Engineer: The target is an N-acetyltransferase domain-containing protein from Bacteroidota: MSTMNSQIVGNLFELWSCIGELTKTITKNDHYNAVSVQGSDWPYRVFQFDIDHYANSIEEVIGLSLQGKLPELITIDQPSLIKDKEHLQFLMSQKNMALDMSVTNHFHHDCSNIISINTEKEAIYFAEVASRSFGYKVDSSVVYTIIQHEKIKAFLYTENDQSLGCGILFVDNSNNAGFHMIGTVPEGRGKGIGKLITERLIVEAQNQDCPYCVLHASAMGEPIYKKYGFAVYGEIETYRILKD

The starting minibinder is: NGENSPEMKVLNEQDKALKPIVFGLESLLFVLKNSSGRDDDPDAQKAEAEGKRLLPIAQAALARVRAQKEALK

This is the structural model for those sequences.
Amino acid sequence: MSTMNSQIVGNLFELWSCIGELTKTITKNDHYNAVSVQGSDWPYRVFQFDIDHYANSIEEVIGLSLQGKLPELITIDQPSLIKDKEHLQFLMSQKNMALDMSVTNHFHHDCSNIISINTEKEAIYFAEVASRSFGYKVDSSVVYTIIQHEKIKAFLYTENDQSLGCGILFVDNSNNAGFHMIGTVPEGRGKGIGKLITERLIVEAQNQDCPYCVLHASAMGEPIYKKYGFAVYGEIETYRILKD
Amino acid sequence: NGENSPEMKVLNEQDKALKPIVFGLESLLFVLKNSSGRDDDPDAQKAEAEGKRLLPIAQAALARVRAQKEALK
């Protein structure tokens, strides 16, 4: 029986694997998975290290990354199993959070500014909003490719013909709704757009009868999601592999 | 040995001081750019802007120290 923490992490790893499969850029083996897409900075990760050989799998990945064969960014879901951090630069910790939909009051939210995207033109707008919000390149062909998948929905907040906010919902094989890539461009900040997108994603999960919504929150984001009833079940960490 | 010269000792101390500053700025900026909560927090936005200003300054200082260390070898 899987834990809630493992289900939250699993949604993220399934999304990255799904994108890697759709773009034909996935590396899978018994020791780790990796995804990177030419011309895009997202998705870009080595992840899902073998629990039984965690430290050795990381050492293997360090070597391959230094040779330019793998991304230099790794996601660690078992921080206590890292033994030697000499070649690793800590970047970020995120809280693994879930909302139990069986005990959540129904949201009824109708925001006409938020649309589900489905065209190539809309994928270009999404990629621009996401890239500006996060400060790295999200390629529009990646966005267009993944929204063709029935389990991935992408959303834009638009006001006065300006796309100002974005978000992704991914329903995984456990039927949990993962929230990903929620962002607002600088000129849209301070208007509560991130909260409106979050509420739209909760409504979508409700409409699809998902038992849980899941996400990974920074320290700044955690209080926001707690107000919706999300609880913390664990954490993941991001490291950069250091070049000499 | 060149690793024990007075000049190299000063450069090693400078390197030791600058490295965690660069790493700290990189981590701070990585957290901020990947945090949805930044979007509605003006203080976080100001911190991000200041980190973006400071990081290249710190990187350049560290690079100069490392170039001087290489020249002494």

Analyst: All structures and binding effects here are model predictions, and experiments might show something different.

Engineer: The first mutant has S27V, F30Y and N34Y in binder helix 1. S27 hydrogen-bonds to the backbone of target L91, F30 rests against L91, M92 and T238, and N34 meets M92. How is it expected to compare with the start?

Analyst: Binding is likely impaired, so the start remains the parent. No reliable pose emerges. Valine lacks serine's hydroxyl and the tyrosines may crowd the target strand, but their effects can't be separated.

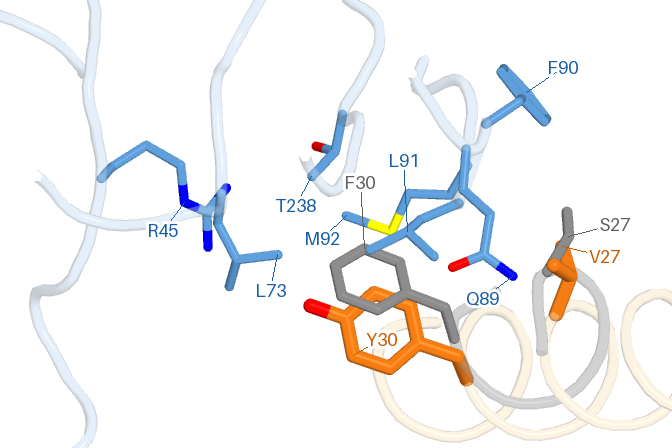
Binder substitutions F30Y and S27V near target L91, M92 and T238, with old side chains gray, new ones orange and target residues blue. In every panel, a dashed line is a polar contact in that particular model; the description keeps to bonds found in a majority of the models.

Engineer: Next are E13R, F23L and G37F. E13 has no lasting contact, F23 lies against target Q89 and L242, and G37, in helix 2, grazes M220, G221 and I224. Does this mutant lose affinity?

Analyst: No, it gains predicted affinity and becomes the parent. R13 makes no lasting contact either, while L23 keeps Q89, adding a backbone hydrogen bond, but loses L242. F37 settles against target G194, K195, G221, I224 and Y225. Filling that hollow between helices plausibly helps, though the substitution isn't tested alone.

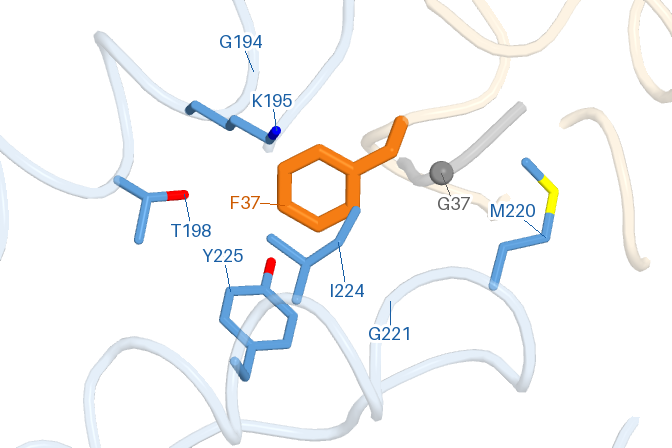
G37F among target G194, K195, G221, I224 and Y225.

Engineer: Binder E26 hydrogen-bonds to target Q89 and forms a salt bridge with R240, while loop residue D41 touches M220. What consequence do E26R and D41Q have?

Analyst: Predicted binding becomes much weaker, with no dependable pose, so the parent stays. Putting a positive charge opposite R240 is the likely problem, although D41Q may contribute.

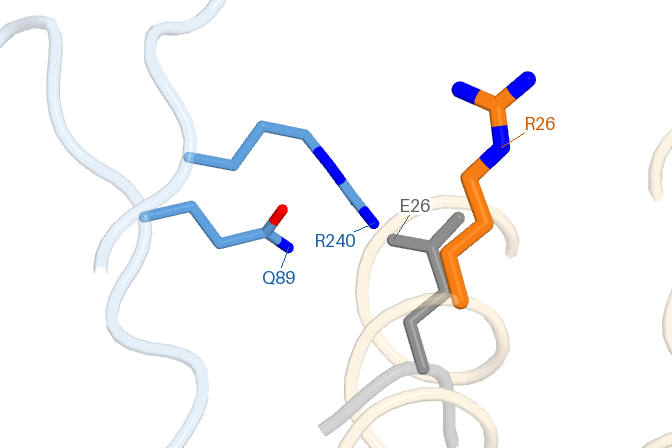
E26R beside target Q89 and R240.

Engineer: Classify the effect of S35Q, A44Y and Q45E. Loop residue S35 hydrogen-bonds to target S218 and touches M220. In helix 3, A44 meets M220 and Q45 meets R189.

Analyst: Computed binding is sharply decreased, and the mutant is dropped. Its placement is uncertain, so I can only suggest that glutamine and tyrosine are too large for the space around M220.

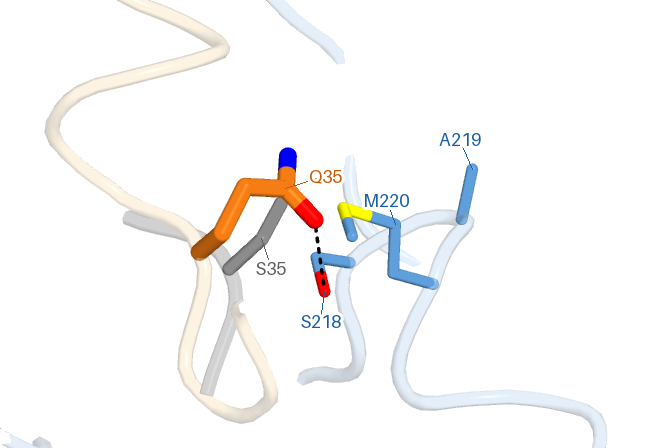
S35Q near target S218, A219 and M220.

Engineer: Is Q45D alone, at that same contact with target R189, worth pursuing?

Analyst: No, it is predicted to bind worse. D45 does form a salt bridge with R189, but binder S35 loses its hydrogen bond to S218, and binder R38 loses those to the S133 and T184 backbones. The new charge pair seems to come at its neighbours' expense.

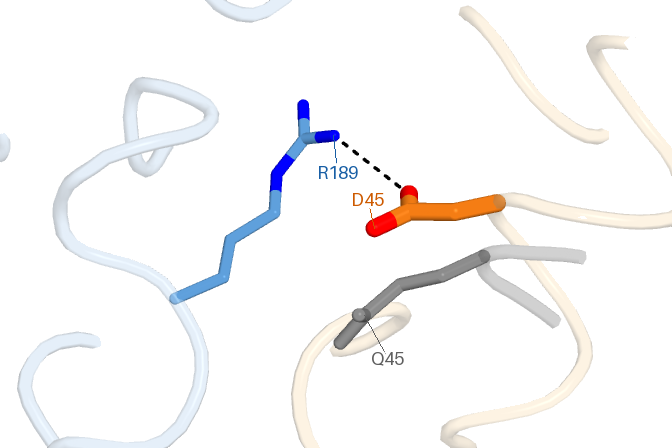
Q45D next to target R189.

Engineer: What is the expected outcome if Q45A replaces that glutamine instead?

Analyst: Binding is likely impaired, so Q45 stays. Alanine hardly reaches R189. Binder R38 and D39 lose contacts with target T184, and D39 loses its backbone hydrogen bond to G190. Glutamine's length may help hold this region in place.

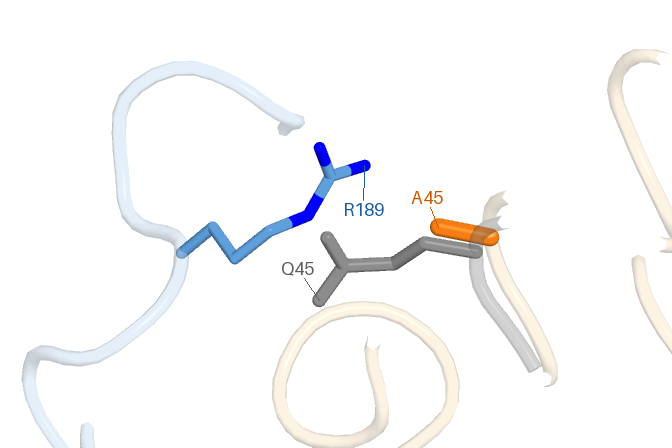
Q45A next to target R189.

Engineer: R38, in binder helix 2, hydrogen-bonds to the backbones of target S133 and T184. Does R38Y lose affinity?

Analyst: Yes, a great deal of predicted affinity is lost, along with any convincing pose. Arginine stays. Its long, flexible side chain can donate hydrogen bonds in several directions, which a stiff tyrosine probably cannot match.

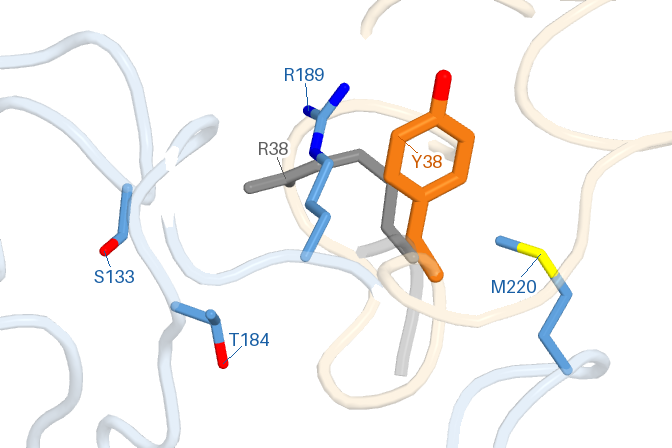
R38Y near target S133, T184, R189 and M220.

Engineer: What happens with K16R, G24A and Q45D together? K16 and G24, in helix 1, have no persistent target contact, and Q45 lies against R189.

Analyst: Modelled binding becomes weaker and the pose is unresolved, so none is kept. Q45D is unfavorable by itself and may account for this. The contacts say nothing about the other two.

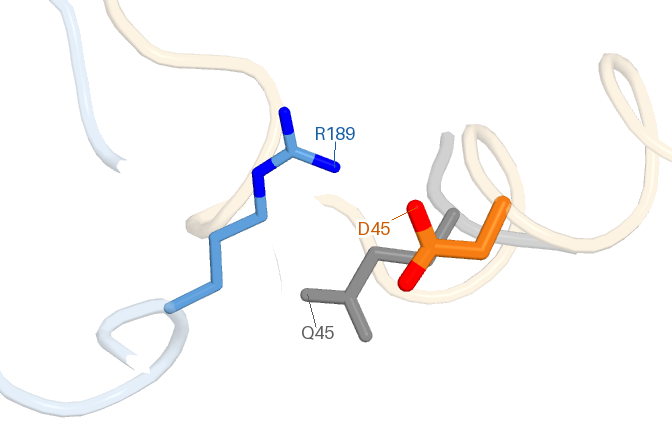
Q45D beside target R189.

Engineer: Binder L23 touches target Q89 and makes a backbone hydrogen bond with it. How would you classify L23Y?

Analyst: Predicted binding is increased, making this the new parent. Y23 gives up the hydrogen bond but lies against both Q89 and L242, as the original phenylalanine does. An aromatic ring apparently spans this patch better than leucine.

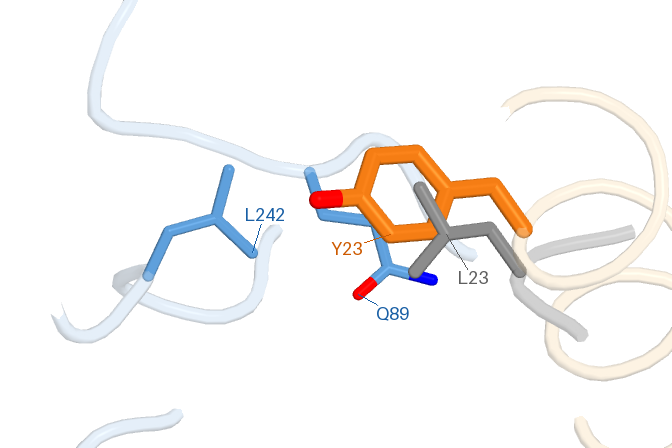
L23Y beside target Q89 and L242.

Engineer: In helix 2, S36 now touches target I182 and hydrogen-bonds to its backbone, while F37 occupies the hollow around G194, I224 and Y225. Is S36I with F37A worth pursuing?

Analyst: Yes, it is predicted to bind far better and becomes the parent. I36 takes over the contacts with G194, I224 and Y225, while A37 and binder L32 rest on M220. The hollow still holds a hydrophobic side chain, perhaps at a better angle from position 36, with alanine making room. The gain belongs to the pair.

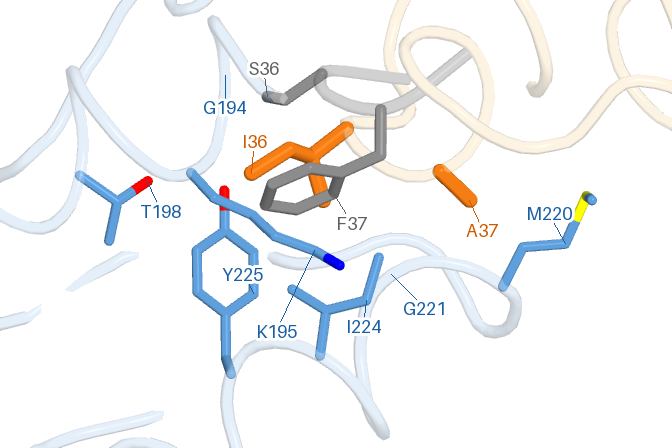
S36I and F37A near target G194, M220, I224 and Y225.

Engineer: What do you expect from I36L, R38Y and D39E? I36 fills that hollow, and R38 hydrogen-bonds to target S133 and lies against R189. D39 hydrogen-bonds to T184 and the backbones of G190 and G194.

Analyst: Binding is likely severely impaired, with no trustworthy pose, and the parent stands. R38Y alone is very damaging in an earlier parent, so this says little about leucine or glutamate.

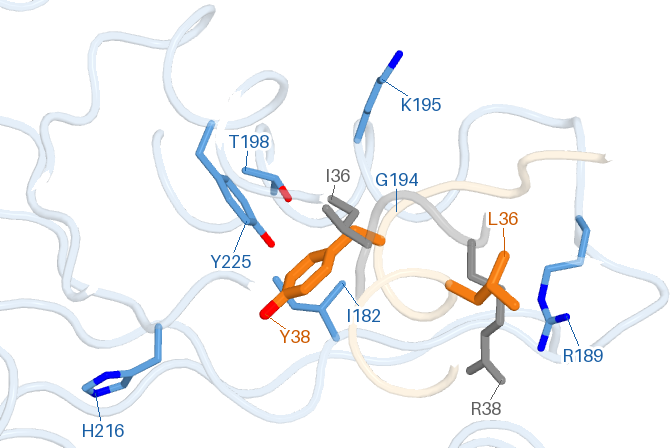
R38Y and I36L laid onto the parent's pose, near target I182, R189, G194 and Y225.

Engineer: Do N34Q, I36P and K46R cost affinity? N34 touches target M92, I36 sits in the hollow, and K46, in helix 3, has no stable contact.

Analyst: Yes, predicted affinity falls steeply and the binder has no clear placement, so all are discarded. Proline could distort helix 2 and underfill the hollow, though the other substitutions may share responsibility.

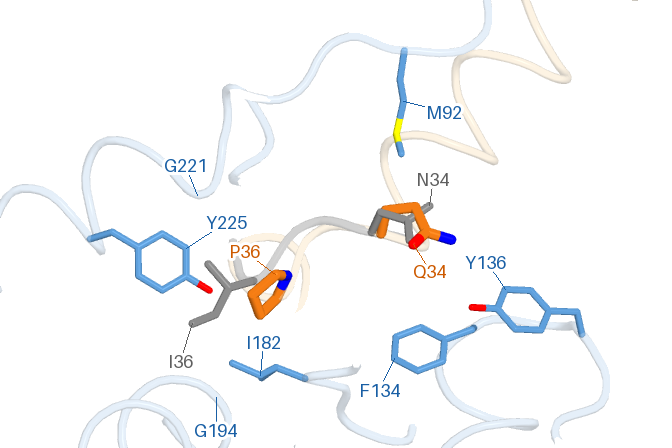
I36P and N34Q near target M92, G194 and Y225.

Engineer: Binder D39 bonds to target T184, G190 and G194, D40 to the backbone of G190, K191 and G192, and Q45 touches R189. What follows from D39T, D40Y and Q45Y?

Analyst: Computed binding becomes far weaker, without a credible pose, and the parent is retained. Glycine-rich loops often offer backbone NH groups to negative charges, so removing both aspartates is a plausible cause. Q45Y could also matter.

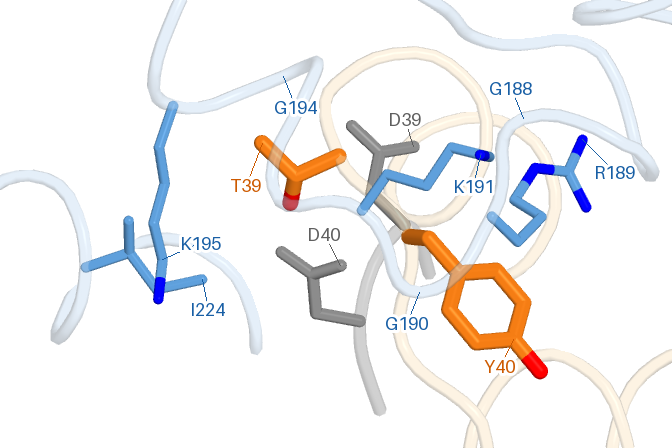
D40Y and D39T laid onto the parent's pose, beside target R189, G190, K191 and G194.

Engineer: Classify Y23L, I36G and Q45D. Y23 covers target Q89 and L242, I36 contacts G194, I224 and Y225, and Q45 meets R189.

Analyst: Predicted binding is greatly decreased, so the parent holds. L23 loses L242, G36 only brushes I182, G183 and T184, and D45 scarcely meets R189. Binder A37 shifts from M220 to Y225, and R38 lets go of S133. Emptying the hollow probably hurts, but L23 and D45 are also disfavored in earlier comparisons.

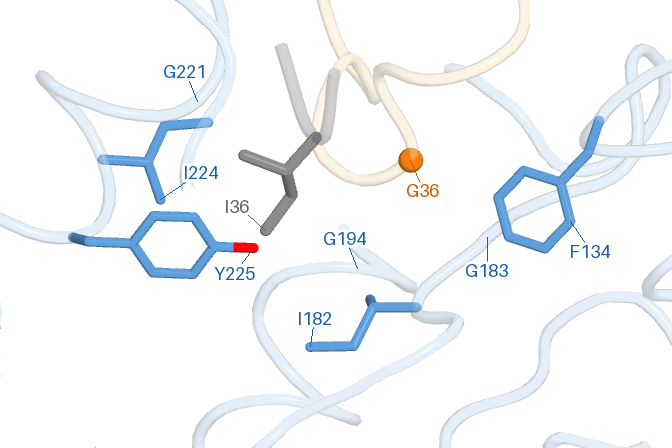
I36G near target I182, G183, G194, I224 and Y225.

Engineer: Are I36M and Q45M worth pursuing at the hollow and at target R189, respectively?

Analyst: No, the mutant is expected to bind worse. Both methionines keep their predecessors' partners. Binder D39 gains a salt bridge with R189 but loses its bond to G194, and D40 packs less against G190. Flexible methionine may fit less snugly, though the contacts don't show which substitution is responsible.

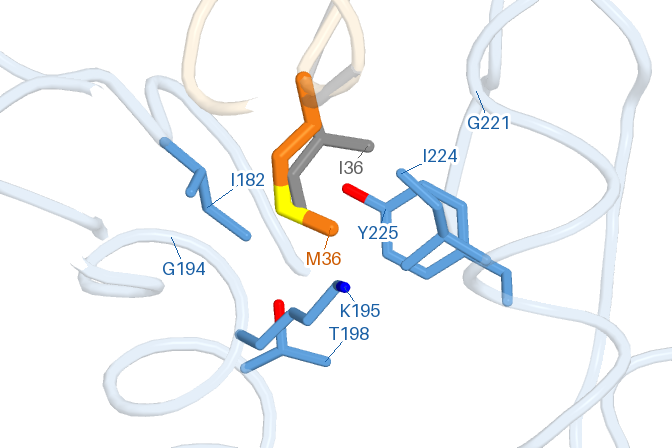
I36M among target G194, I224 and Y225.

Engineer: What is the expected outcome of I36K alone, where isoleucine meets target G194, I224 and Y225?

Analyst: Binding is likely badly impaired, and no pose is well supported. Lysine would probably bury a charge in a largely nonpolar site, so isoleucine stays.

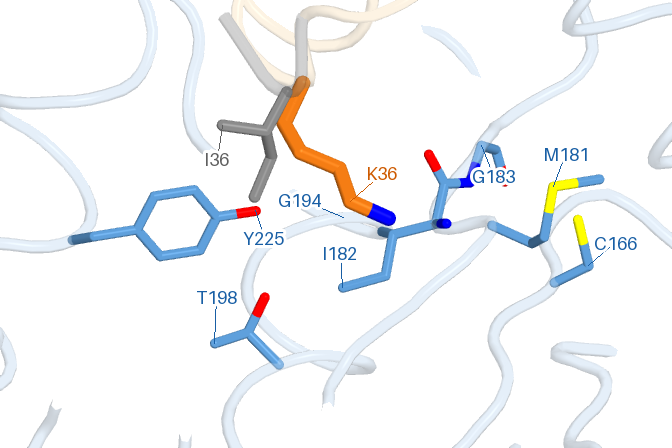
I36K laid onto the parent's pose, near target I182, G194, T198 and Y225.

Engineer: Which design is best overall?

Analyst: The current parent, carrying E13R, F23Y, S36I and G37A, is predicted to bind far better than the start, with a confidently modelled interface: NGENSPEMKVLNRQDKALKPIVYGLESLLFVLKNSIARDDDPDAQKAEAEGKRLLPIAQAALARVRAQKEALK

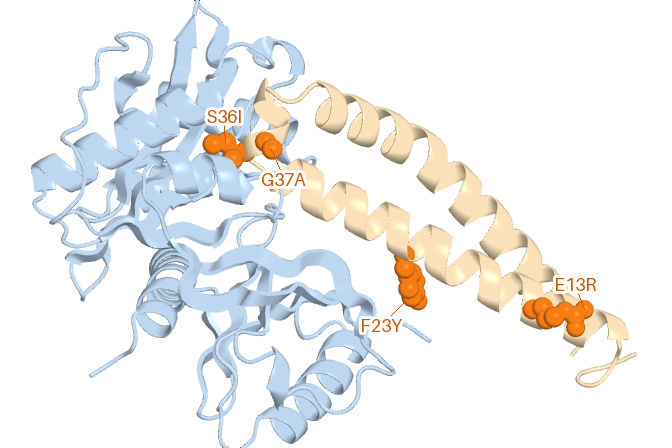
The final complex, with the target pale blue, the binder pale orange and side chains that differ from the start as orange spheres.

Engineer: What does this target want from a binder?

Analyst: The predictions favor a hydrophobic side chain in the hollow formed by target G194, I224 and Y225, best supplied here by binder I36 beside a small A37. They also favor arginine at 38 reaching S133, tyrosine at 23 spanning Q89 and L242, and glutamine at 45 against R189.

Other contacts are supported less directly, since they change only in combinations. Binder D39 and D40 engage the target's glycine-rich loop, E26 pairs with R240, small polar S27 and S35 bond to L91 and S218, and aromatic F30 covers L91, M92 and T238.

The predictions argue against lysine at 36, tyrosine at 38, and alanine or aspartate at 45, even when aspartate offers a salt bridge. More tentatively, they disfavor glycine or proline at 36, a positive charge facing R240, and removing the paired aspartates.